# Editing an antibody Fv against a transposase

The target was a transposase: MITNPIAFEKDKLIRSVYSKQKDIAALLLKHRNRQEVAHLVYKWQTHKNFFMQNAAVTKIPLDELKDRHKQVTQLLEQVELYTIK

The starting Fv, with each chain numbered sequentially: VH: QVQLVQSGAEVKKPGASVKVSCKASGYNITYFNINWMRQAPGQGLEWMGWINTRDGETTYADKFQGRVTFTLDTSISTAYMELSRLRSDDTAVYYCARDLGFFDFFDYWGQGTLVTVSS VL: DVVMTQSPLSLPVTLGQPASISCRSSQSLYHRPMDNALHWYLQKPGQSPQLLIYLASDRLSGVPDRFSGSGSGTDFTLKISRVEAEDVGVYYCMQFLQDPYTFGQGTKLEIK

Computed backbone of the complex, before any changes:
């Protein structure tokens, strides 16, 4: 039962960020030797530990989580552009 | 072609130090962190820690804290591991590995460097 | 430290037959909303380790589909549906949920 709209929105954003990061990782692993993909690794490194902070994920402020979601979405689009076959 | 090439085998006496190099080619070393592992003869793998190749920040496994130092020279695309106050149980093959990012994919490994500690 | 326990430690298999390797962790490796923090590596004789399976169940590109990973939480399995000569080596599971990252003891797969 959804009784807290902020908690519900945070849960959806967390799941979306994680899914997109997993998609980015899969594409980078698949195309890791292509020169056009290599320069995106820098941006990947700037996001790498966002969710590796185990206990802190639920404490991330909603505004920060929205910003991370935007950054990860943009990065995924860039990675997809360079990995189109 | 992505490649990590390590320095050659070393024979050391107890109490000495060893410095193993790991030269990256085929990519910009600052784009992937470097992890260090070791493998004693006939034994399994042991993680020693990693260096953030962008800013030089290091993380050491507690077991090695105070004896190991990771360094980086980006001008020659080379990471280093130095282990001091060597003991006979430090005899192992030492590996560097490229860390692809936030799920810690060790996708390319160096060929290994045998360090033998004997009196 | 998270203790990773593999079984069997030695696995002789007849060519063409299936193989199964178990990996158990001393604590759950599942991190919601993500997958399990576990990878599988193969170290072929005389070589350095190579990544086979990431996030417990996803095959690295180029790994044959006869390899599959499964499991969640504390119990994980690597399966080879039909063992080939090139599959010989030592298989390691590794957890990366928390420092220090830890490996299982290894499972040596041999053709009998």
């Amino acid at each position: 039962m959804i009784t807290n709209p902020i908690a519900f929105e945070k849960d959806k954003l967390i799941r979306s960020v994680y899914s997109k990061q997993k998609d980015i990782a899969a594409l980078l692993l698949k195309h890791r030797n292509r020169q056009e993909v290599a320069h995106l690794v820098y941006k990947w490194q700037t996001h790498k530990n966002f969710f590796m902070q185990n206990a802190a994920v639920t404490k991330i402020p909603l505004d920060e989580l929205k910003d991370r979601h935007k950054q990860v979405t943009q990065l995924l689009e860039q990675v997809e552009l360079y990995t189109i076959k | 072609q992505v490649q990590l090439v390590q320095s050659g085998a070393e024979v050391k006496k107890p109490g000495a130090s060893v410095k193993v190099s790991c030269k990256a080619s085929g990519y910009n070393i600052t784009y992937f962190n470097i992890n260090w592992m070791r493998q004693a003869p006939g034994q399994g793998l042991e993680w020693m820690g990693w260096i953030n190749t962008r800013d030089g920040e290091t993380t050491y496994a507690d077991k090695f804290q105070g004896r190991v130092t990771f360094t980086l020279d980006t001008s020659i695309s080379t990471a280093y591991m130095e282990l001091s106050r060597l003991r006979s149980d430090d005899t192992a093959v030492y590996y560097c590995a490229r860390d692809l990012g936030f799920f810690d994919f060790f996708d390319y490994w160096g060929q290994g460097t045998l360090v033998t500690v004997s009196s | 430290d998270v203790v990773m326990t593999q079984s069997p430690l030695s696995l002789p298999v007849t060519l063409g037959q299936p193989a199964s390797i178990s990996c158990r962790s001393s604590q759950s490796l599942y991190h919601r909303p993500m997958d399990n923090a576990l990878h599988w590596y193969l170290q072929k004789p005389g070589q350095s380790p190579q990544l086979l399976i990431y996030l417990a169940s996803d095959r690295l590109s180029g790994v044959p589909d006869r390899f599959s990973g499964s499991g969640s939480g504390t119990d994980f399995t690597l399966k080879i549906s039909r063992v080939e000569a090139e599959d010989v080596g030592v298989y390691y599971c590794m957890q990366f949920l928390q420092d220090p990252y830890t490996f299982g003891q290894g499972t040596k797969l041999e053709i009998k």

Every structure here was computed, and every binding outcome was inferred from those models rather than measured.

## Step 1. Heavy F105Y/light P33F

Predicted affinity after heavy F105Y/light P33F was probably reduced. Heavy Phe105 had rested against target Ala25 and Leu29, and light Pro33 against target Ile14, Arg15 and Tyr18. A hydroxyl may have suited the first, nonpolar patch poorly, or a large ring may have crowded the second, but the variant could not be placed reliably. The starting design remained the reference, the best design so far.

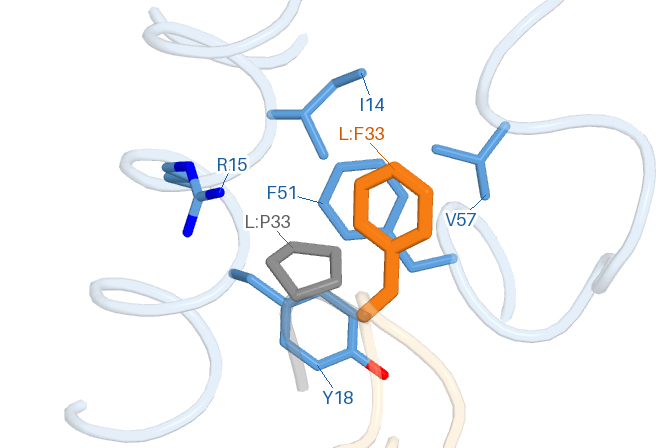
Light P33F laid onto the earlier pose near target Ile14, Arg15 and Tyr18, with the old side chain gray, the new one orange and target residues blue. In every panel, a dashed line is a polar contact in that particular model; a bond that most other predictions lack is treated as absent in the text.

## Step 2. Heavy N33D/light L60R

Judged against the reference, heavy N33D/light L60R diminished predicted binding and was dropped. Heavy Asn33 had only grazed target Gln45 and Lys48, while light Leu60 had met target Leu29. No dependable complex emerged, but arginine plausibly spoiled that hydrophobic contact and brought positive charge near target Arg32.

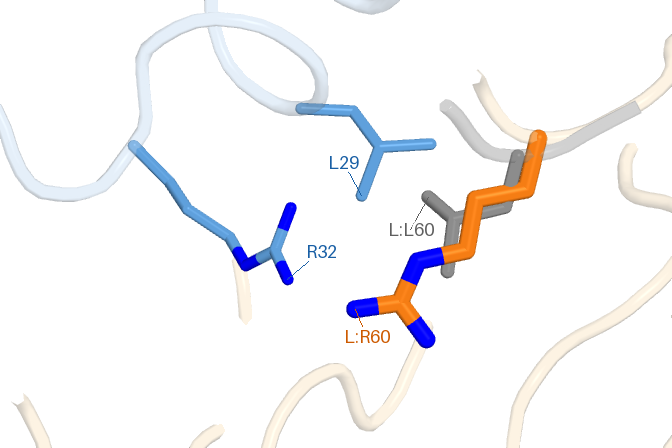
Light L60R with target Leu29 and Arg32.

## Step 3. Heavy R98F/light Y54F

Taken as a pair, heavy R98F/light Y54F appeared to disfavor binding in the model, and the reference stood. Heavy Arg98 had scarcely reached target Arg32, and the framework residue light Tyr54 had leaned on target Leu29. The edits removed a charge and a hydroxyl, but with the new pose uncertain, the contacts did not explain the loss.

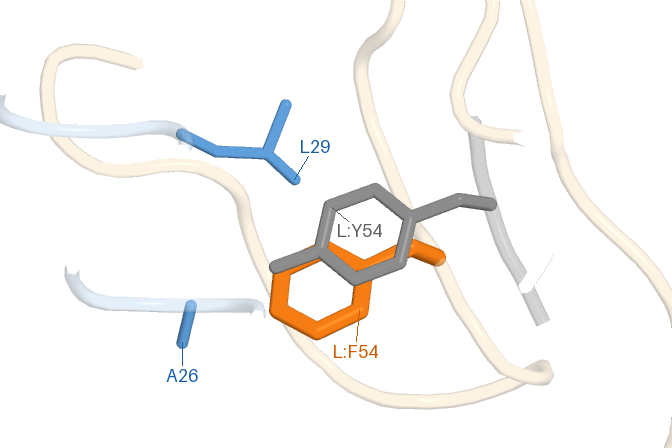
Light Y54F with target Ala26 and Leu29.

## Step 4. Heavy L100F/light R32P

The outcome of heavy L100F/light R32P was a large gain in predicted binding. In CDR-H3, heavy Leu100 had touched target Leu29 and made a backbone hydrogen bond to target Trp44. Phenylalanine instead spanned target Leu28, Leu29, Arg32 and Val41, apparently filling a mostly hydrophobic surface between two helices. In CDR-L1, light Pro32 met target Val57 and removed a positive charge from beside target Arg15.

Elsewhere, heavy Phe102 gained target Phe51, while light Pro33 lost target Ile14 and Arg15. Either edit could have driven the gain, and both entered the reference.

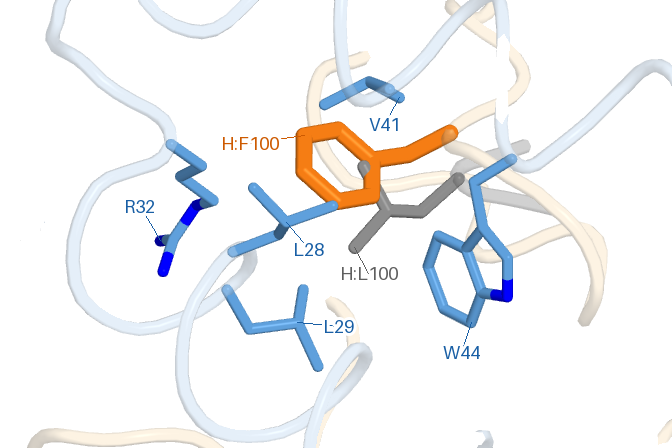
Heavy L100F with target Leu28, Leu29, Arg32, Val41 and Trp44.

## Step 5. Heavy R54F/F100L

Given heavy R54F/F100L, the binder was expected to bind far worse, and neither edit was kept. Heavy Arg54 had lain against target Tyr42 and hydrogen-bonded to it, a bond phenylalanine could not supply. Leucine also took away the broad ring at heavy position 100. Both losses may have mattered, although the variant's placement was unresolved.

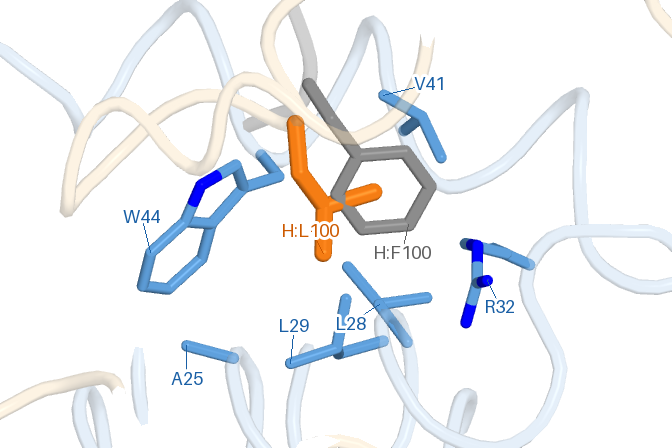
Heavy F100L with target Leu28, Leu29, Arg32 and Val41.

## Step 6. Heavy F32T/light Y54I

Predicted affinity after heavy F32T/light Y54I was sharply reduced, leaving the reference unchanged. Heavy Phe32 had covered target Ala38 and Val41, and light Tyr54 had covered target Leu29. No trustworthy pose was found, but polar threonine and the shorter isoleucine may have shielded these nonpolar patches less well.

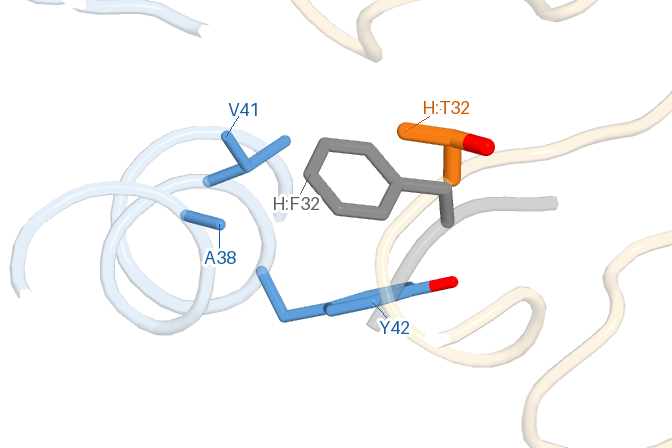
Heavy F32T with target Ala38, Val41 and Tyr42.

## Step 7. Heavy G101R/F103I

Against the reference, heavy G101R/F103I greatly diminished computed binding and was discarded. The backbone of heavy Gly101 had hydrogen-bonded to target Gln45, while heavy Phe103 had contacted target Gln21, Ala25 and Trp44. Arginine may have crowded the loop as isoleucine gave up aromatic surface, though the model was too uncertain to show either effect.

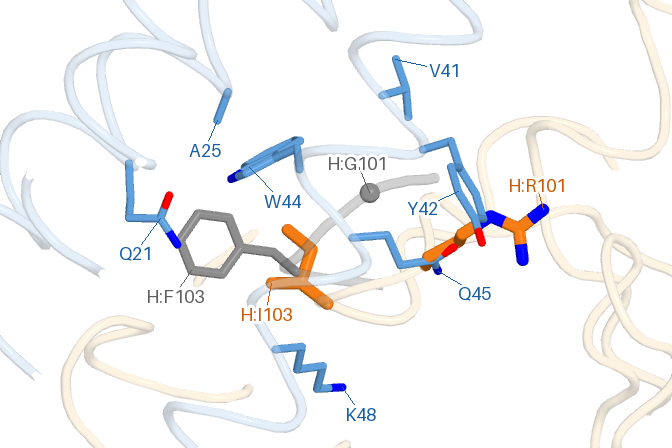
Heavy G101R/F103I laid onto the earlier pose, with target Gln21, Ala25, Trp44 and Gln45.

## Step 8. Heavy Y31N/F100Y

Taken together, heavy Y31N/F100Y appeared to disfavor modelled binding strongly, so the reference held. Heavy Tyr31 had stretched across target Ala38, His39 and Tyr42, probably too wide a surface for asparagine. Heavy Tyr100 added a hydroxyl that could be costly to bury among the target's leucines. Without a reliable pose, both explanations stayed tentative.

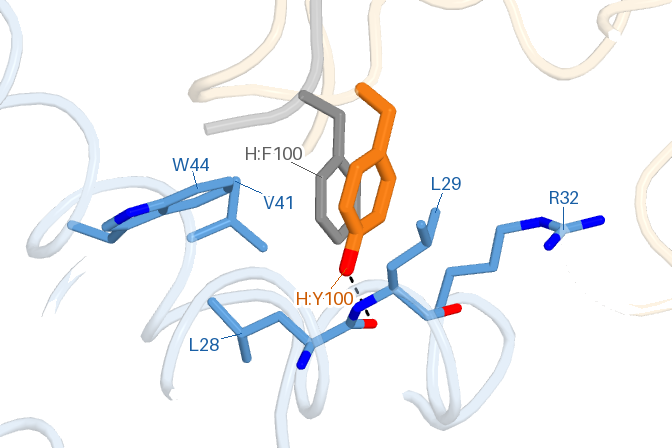
Heavy F100Y with target Leu28, Leu29, Val41 and Trp44.

## Step 9. Light P32R/P33V

The outcome of light P32R/P33V was a gain in predicted binding. The restored light Arg32 kept proline's contact with target Val57, added target Ile14 and formed a salt bridge with target Asp11, despite again lying near target Arg15. Light Pro33 had touched target Val17 and Phe51, of which valine retained Phe51.

The starting design had the same arginine without that salt bridge, so replacing the neighboring proline may have freed the loop to orient it. Both edits joined the reference.

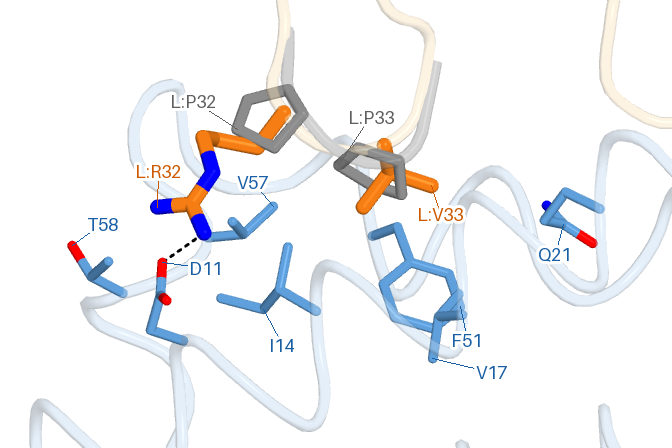
Light P32R/P33V with target Asp11, Ile14, Val17, Phe51 and Val57.

## Step 10. Heavy D107E/light D58Q

With heavy D107E/light D58Q, the binder was expected to bind worse, and the pair was set aside. Heavy Glu107 preserved aspartate's salt bridge to target Arg32 but lost its packing and backbone hydrogen bond there. Neutral light Gln58 gave up a salt bridge to target Lys22 and found no lasting partner. Heavy Tyr31 also lost target His39 and Tyr42. Side-chain length and charge may both have counted.

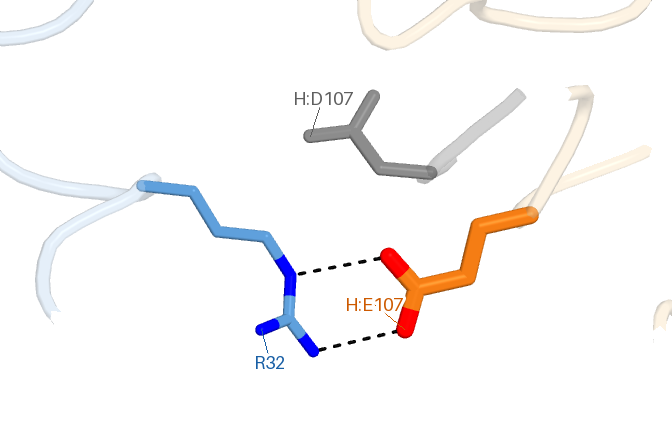
Heavy D107E with target Arg32.

## Step 11. Heavy F100L/F102W

Predicted affinity after heavy F100L/F102W was reduced, and the reference was retained. Heavy Trp102 kept phenylalanine's contacts with target Gln21, Trp44, His47, Lys48 and Phe51 and added backbone hydrogen bonds. Heavy Leu100, however, no longer reached target Leu28 and Leu29, and hydrogen bonds from heavy Arg54 and light Tyr101 disappeared. The smaller leucine was a plausible cause, although tryptophan was never tested alone.

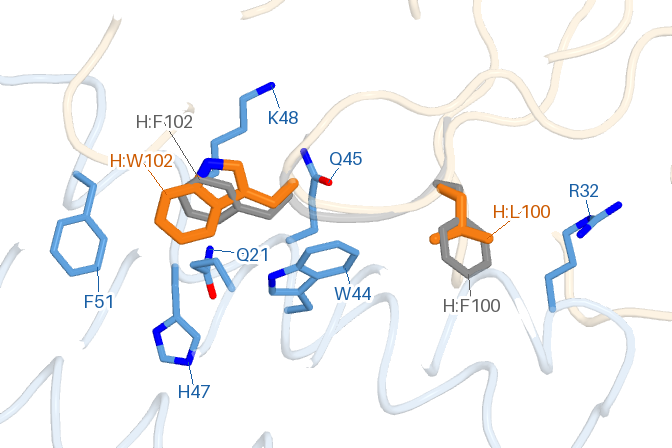
Heavy F100L/F102W with target Gln21, Arg32, Trp44, Lys48 and Phe51.

## Step 12. Heavy Y27V/F102L

Compared with the reference, heavy Y27V/F102L conferred much weaker predicted binding and was rejected. Heavy Val27 met target Gln35, which tyrosine had only brushed. The pose shifted, and heavy Leu102 sat against target Ala25, Leu28, Leu29, Val41 and Trp44, away from target His47, Lys48 and Phe51. This suggested that a ring at heavy position 102 helped hold the binder in register.

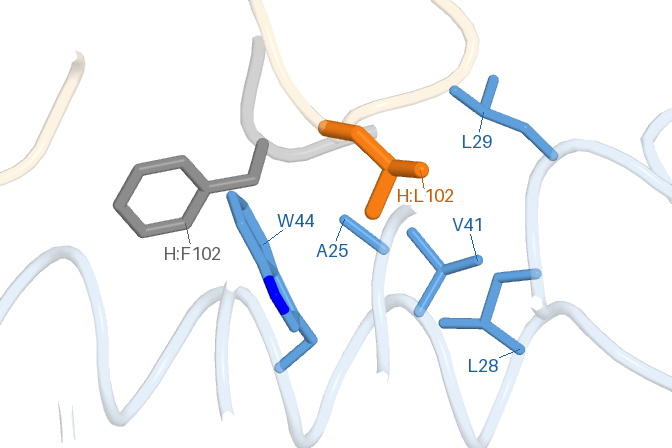
Heavy F102L, with the old binder laid onto the new pose, near target Ala25, Leu28, Leu29, Val41 and Trp44.

## Step 13. Heavy F32I/light D35G

As a pair, heavy F32I/light D35G appeared to favor binding in the model, and both edits were carried forward. Heavy Ile32 maintained the contacts with target Ala38 and Val41, suggesting that this patch needed no ring. Light Gly35 surrendered aspartate's hydrogen bond and most of its contact with target Tyr18.

Elsewhere, light Val33 gained a backbone hydrogen bond to target Gln21, heavy Tyr27 reached target Ala38 and light Leu60 reached target Arg32, although heavy Arg54 lost its hydrogen bond to target Tyr42. The smaller side chains may have let their neighbors settle closer.

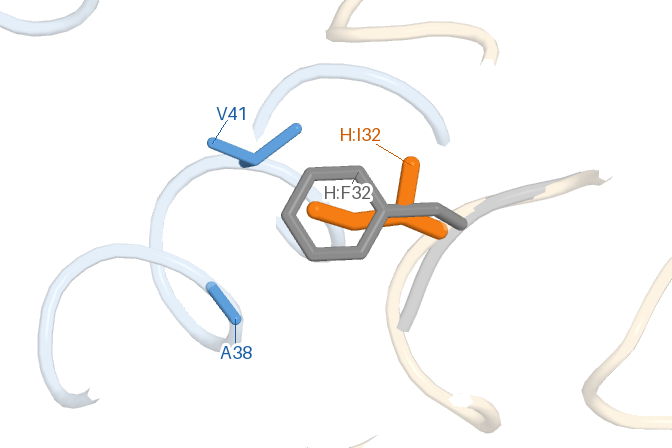
Heavy F32I with target Ala38 and Val41.

## Step 14. Heavy D107Q/light Y54L

The outcome of heavy D107Q/light Y54L was a large loss of predicted binding, and the reference stayed. Heavy Asp107 had sat against target Arg32, and light Tyr54 against target Leu29. The variant had no credible pose, perhaps because it lacked both a complementary charge and an aromatic face.

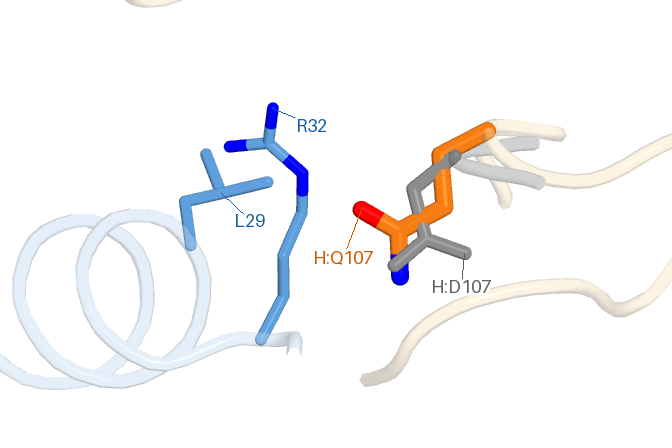
Heavy D107Q with target Leu29 and Arg32.

## Step 15. Heavy G101V/F102G

Given heavy G101V/F102G, the binder was expected to bind far worse, and the edits were not adopted. Where glycine had made only glancing contacts, heavy Val101 met target Ala25, Leu28 and Leu29. Heavy Gly102, however, offered just a backbone hydrogen bond to target Lys48 in place of the ring's extensive packing. The new contacts apparently could not compensate.

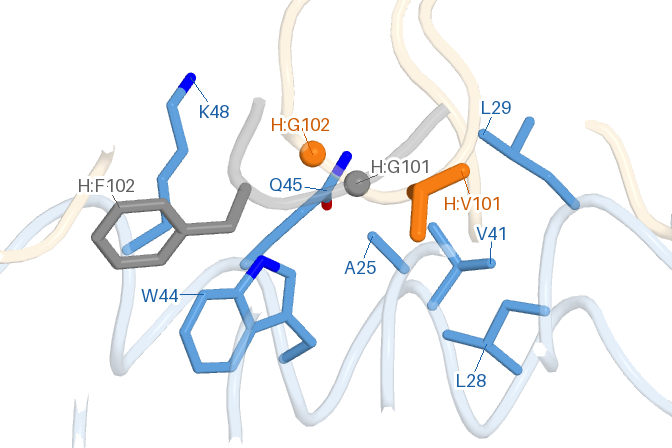
Heavy G101V/F102G with target Ala25, Leu28, Leu29, Trp44 and Lys48.

## The final design and the target's preferences

The best design was the reference from step 13, predicted to bind far better than the start. It carried heavy F32I/L100F and light P33V/D35G: VH: QVQLVQSGAEVKKPGASVKVSCKASGYNITYININWMRQAPGQGLEWMGWINTRDGETTYADKFQGRVTFTLDTSISTAYMELSRLRSDDTAVYYCARDFGFFDFFDYWGQGTLVTVSS VL: DVVMTQSPLSLPVTLGQPASISCRSSQSLYHRVMGNALHWYLQKPGQSPQLLIYLASDRLSGVPDRFSGSGSGTDFTLKISRVEAEDVGVYYCMQFLQDPYTFGQGTKLEIK

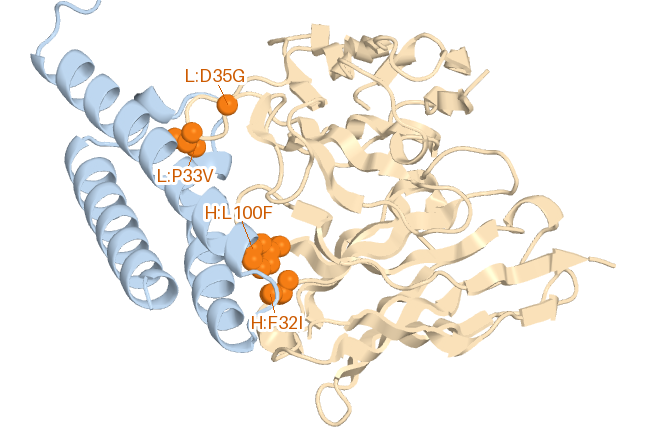
The final complex, with the target pale blue, the binder pale orange and side chains that differ from the start as orange spheres.

The predictions favored an aromatic CDR-H3 against the target's helices. Heavy Phe100 covered target Leu28, Leu29 and Val41, heavy Phe102 lay against target Trp44, His47 and Phe51, and heavy Phe103 and Phe105 shared target Ala25 and Trp44. Around this core, the models preferred tyrosine at heavy 31 and light 54, hydrophobic side chains at heavy 32 and light 33 and 60, and glycine at heavy 101 and light 35. Complementary charges completed the interface: light Arg32 with target Asp11, light Asp58 with target Lys22, heavy Asp104 with target Lys48 and heavy Asp107 beside target Arg32.

The predictions argued against shrinking the core rings or adding hydroxyls to them, enlarging heavy Gly101, and replacing light Tyr54, light Asp58 or heavy Asp107. Because every step combined two edits, each single-position preference remained an inference.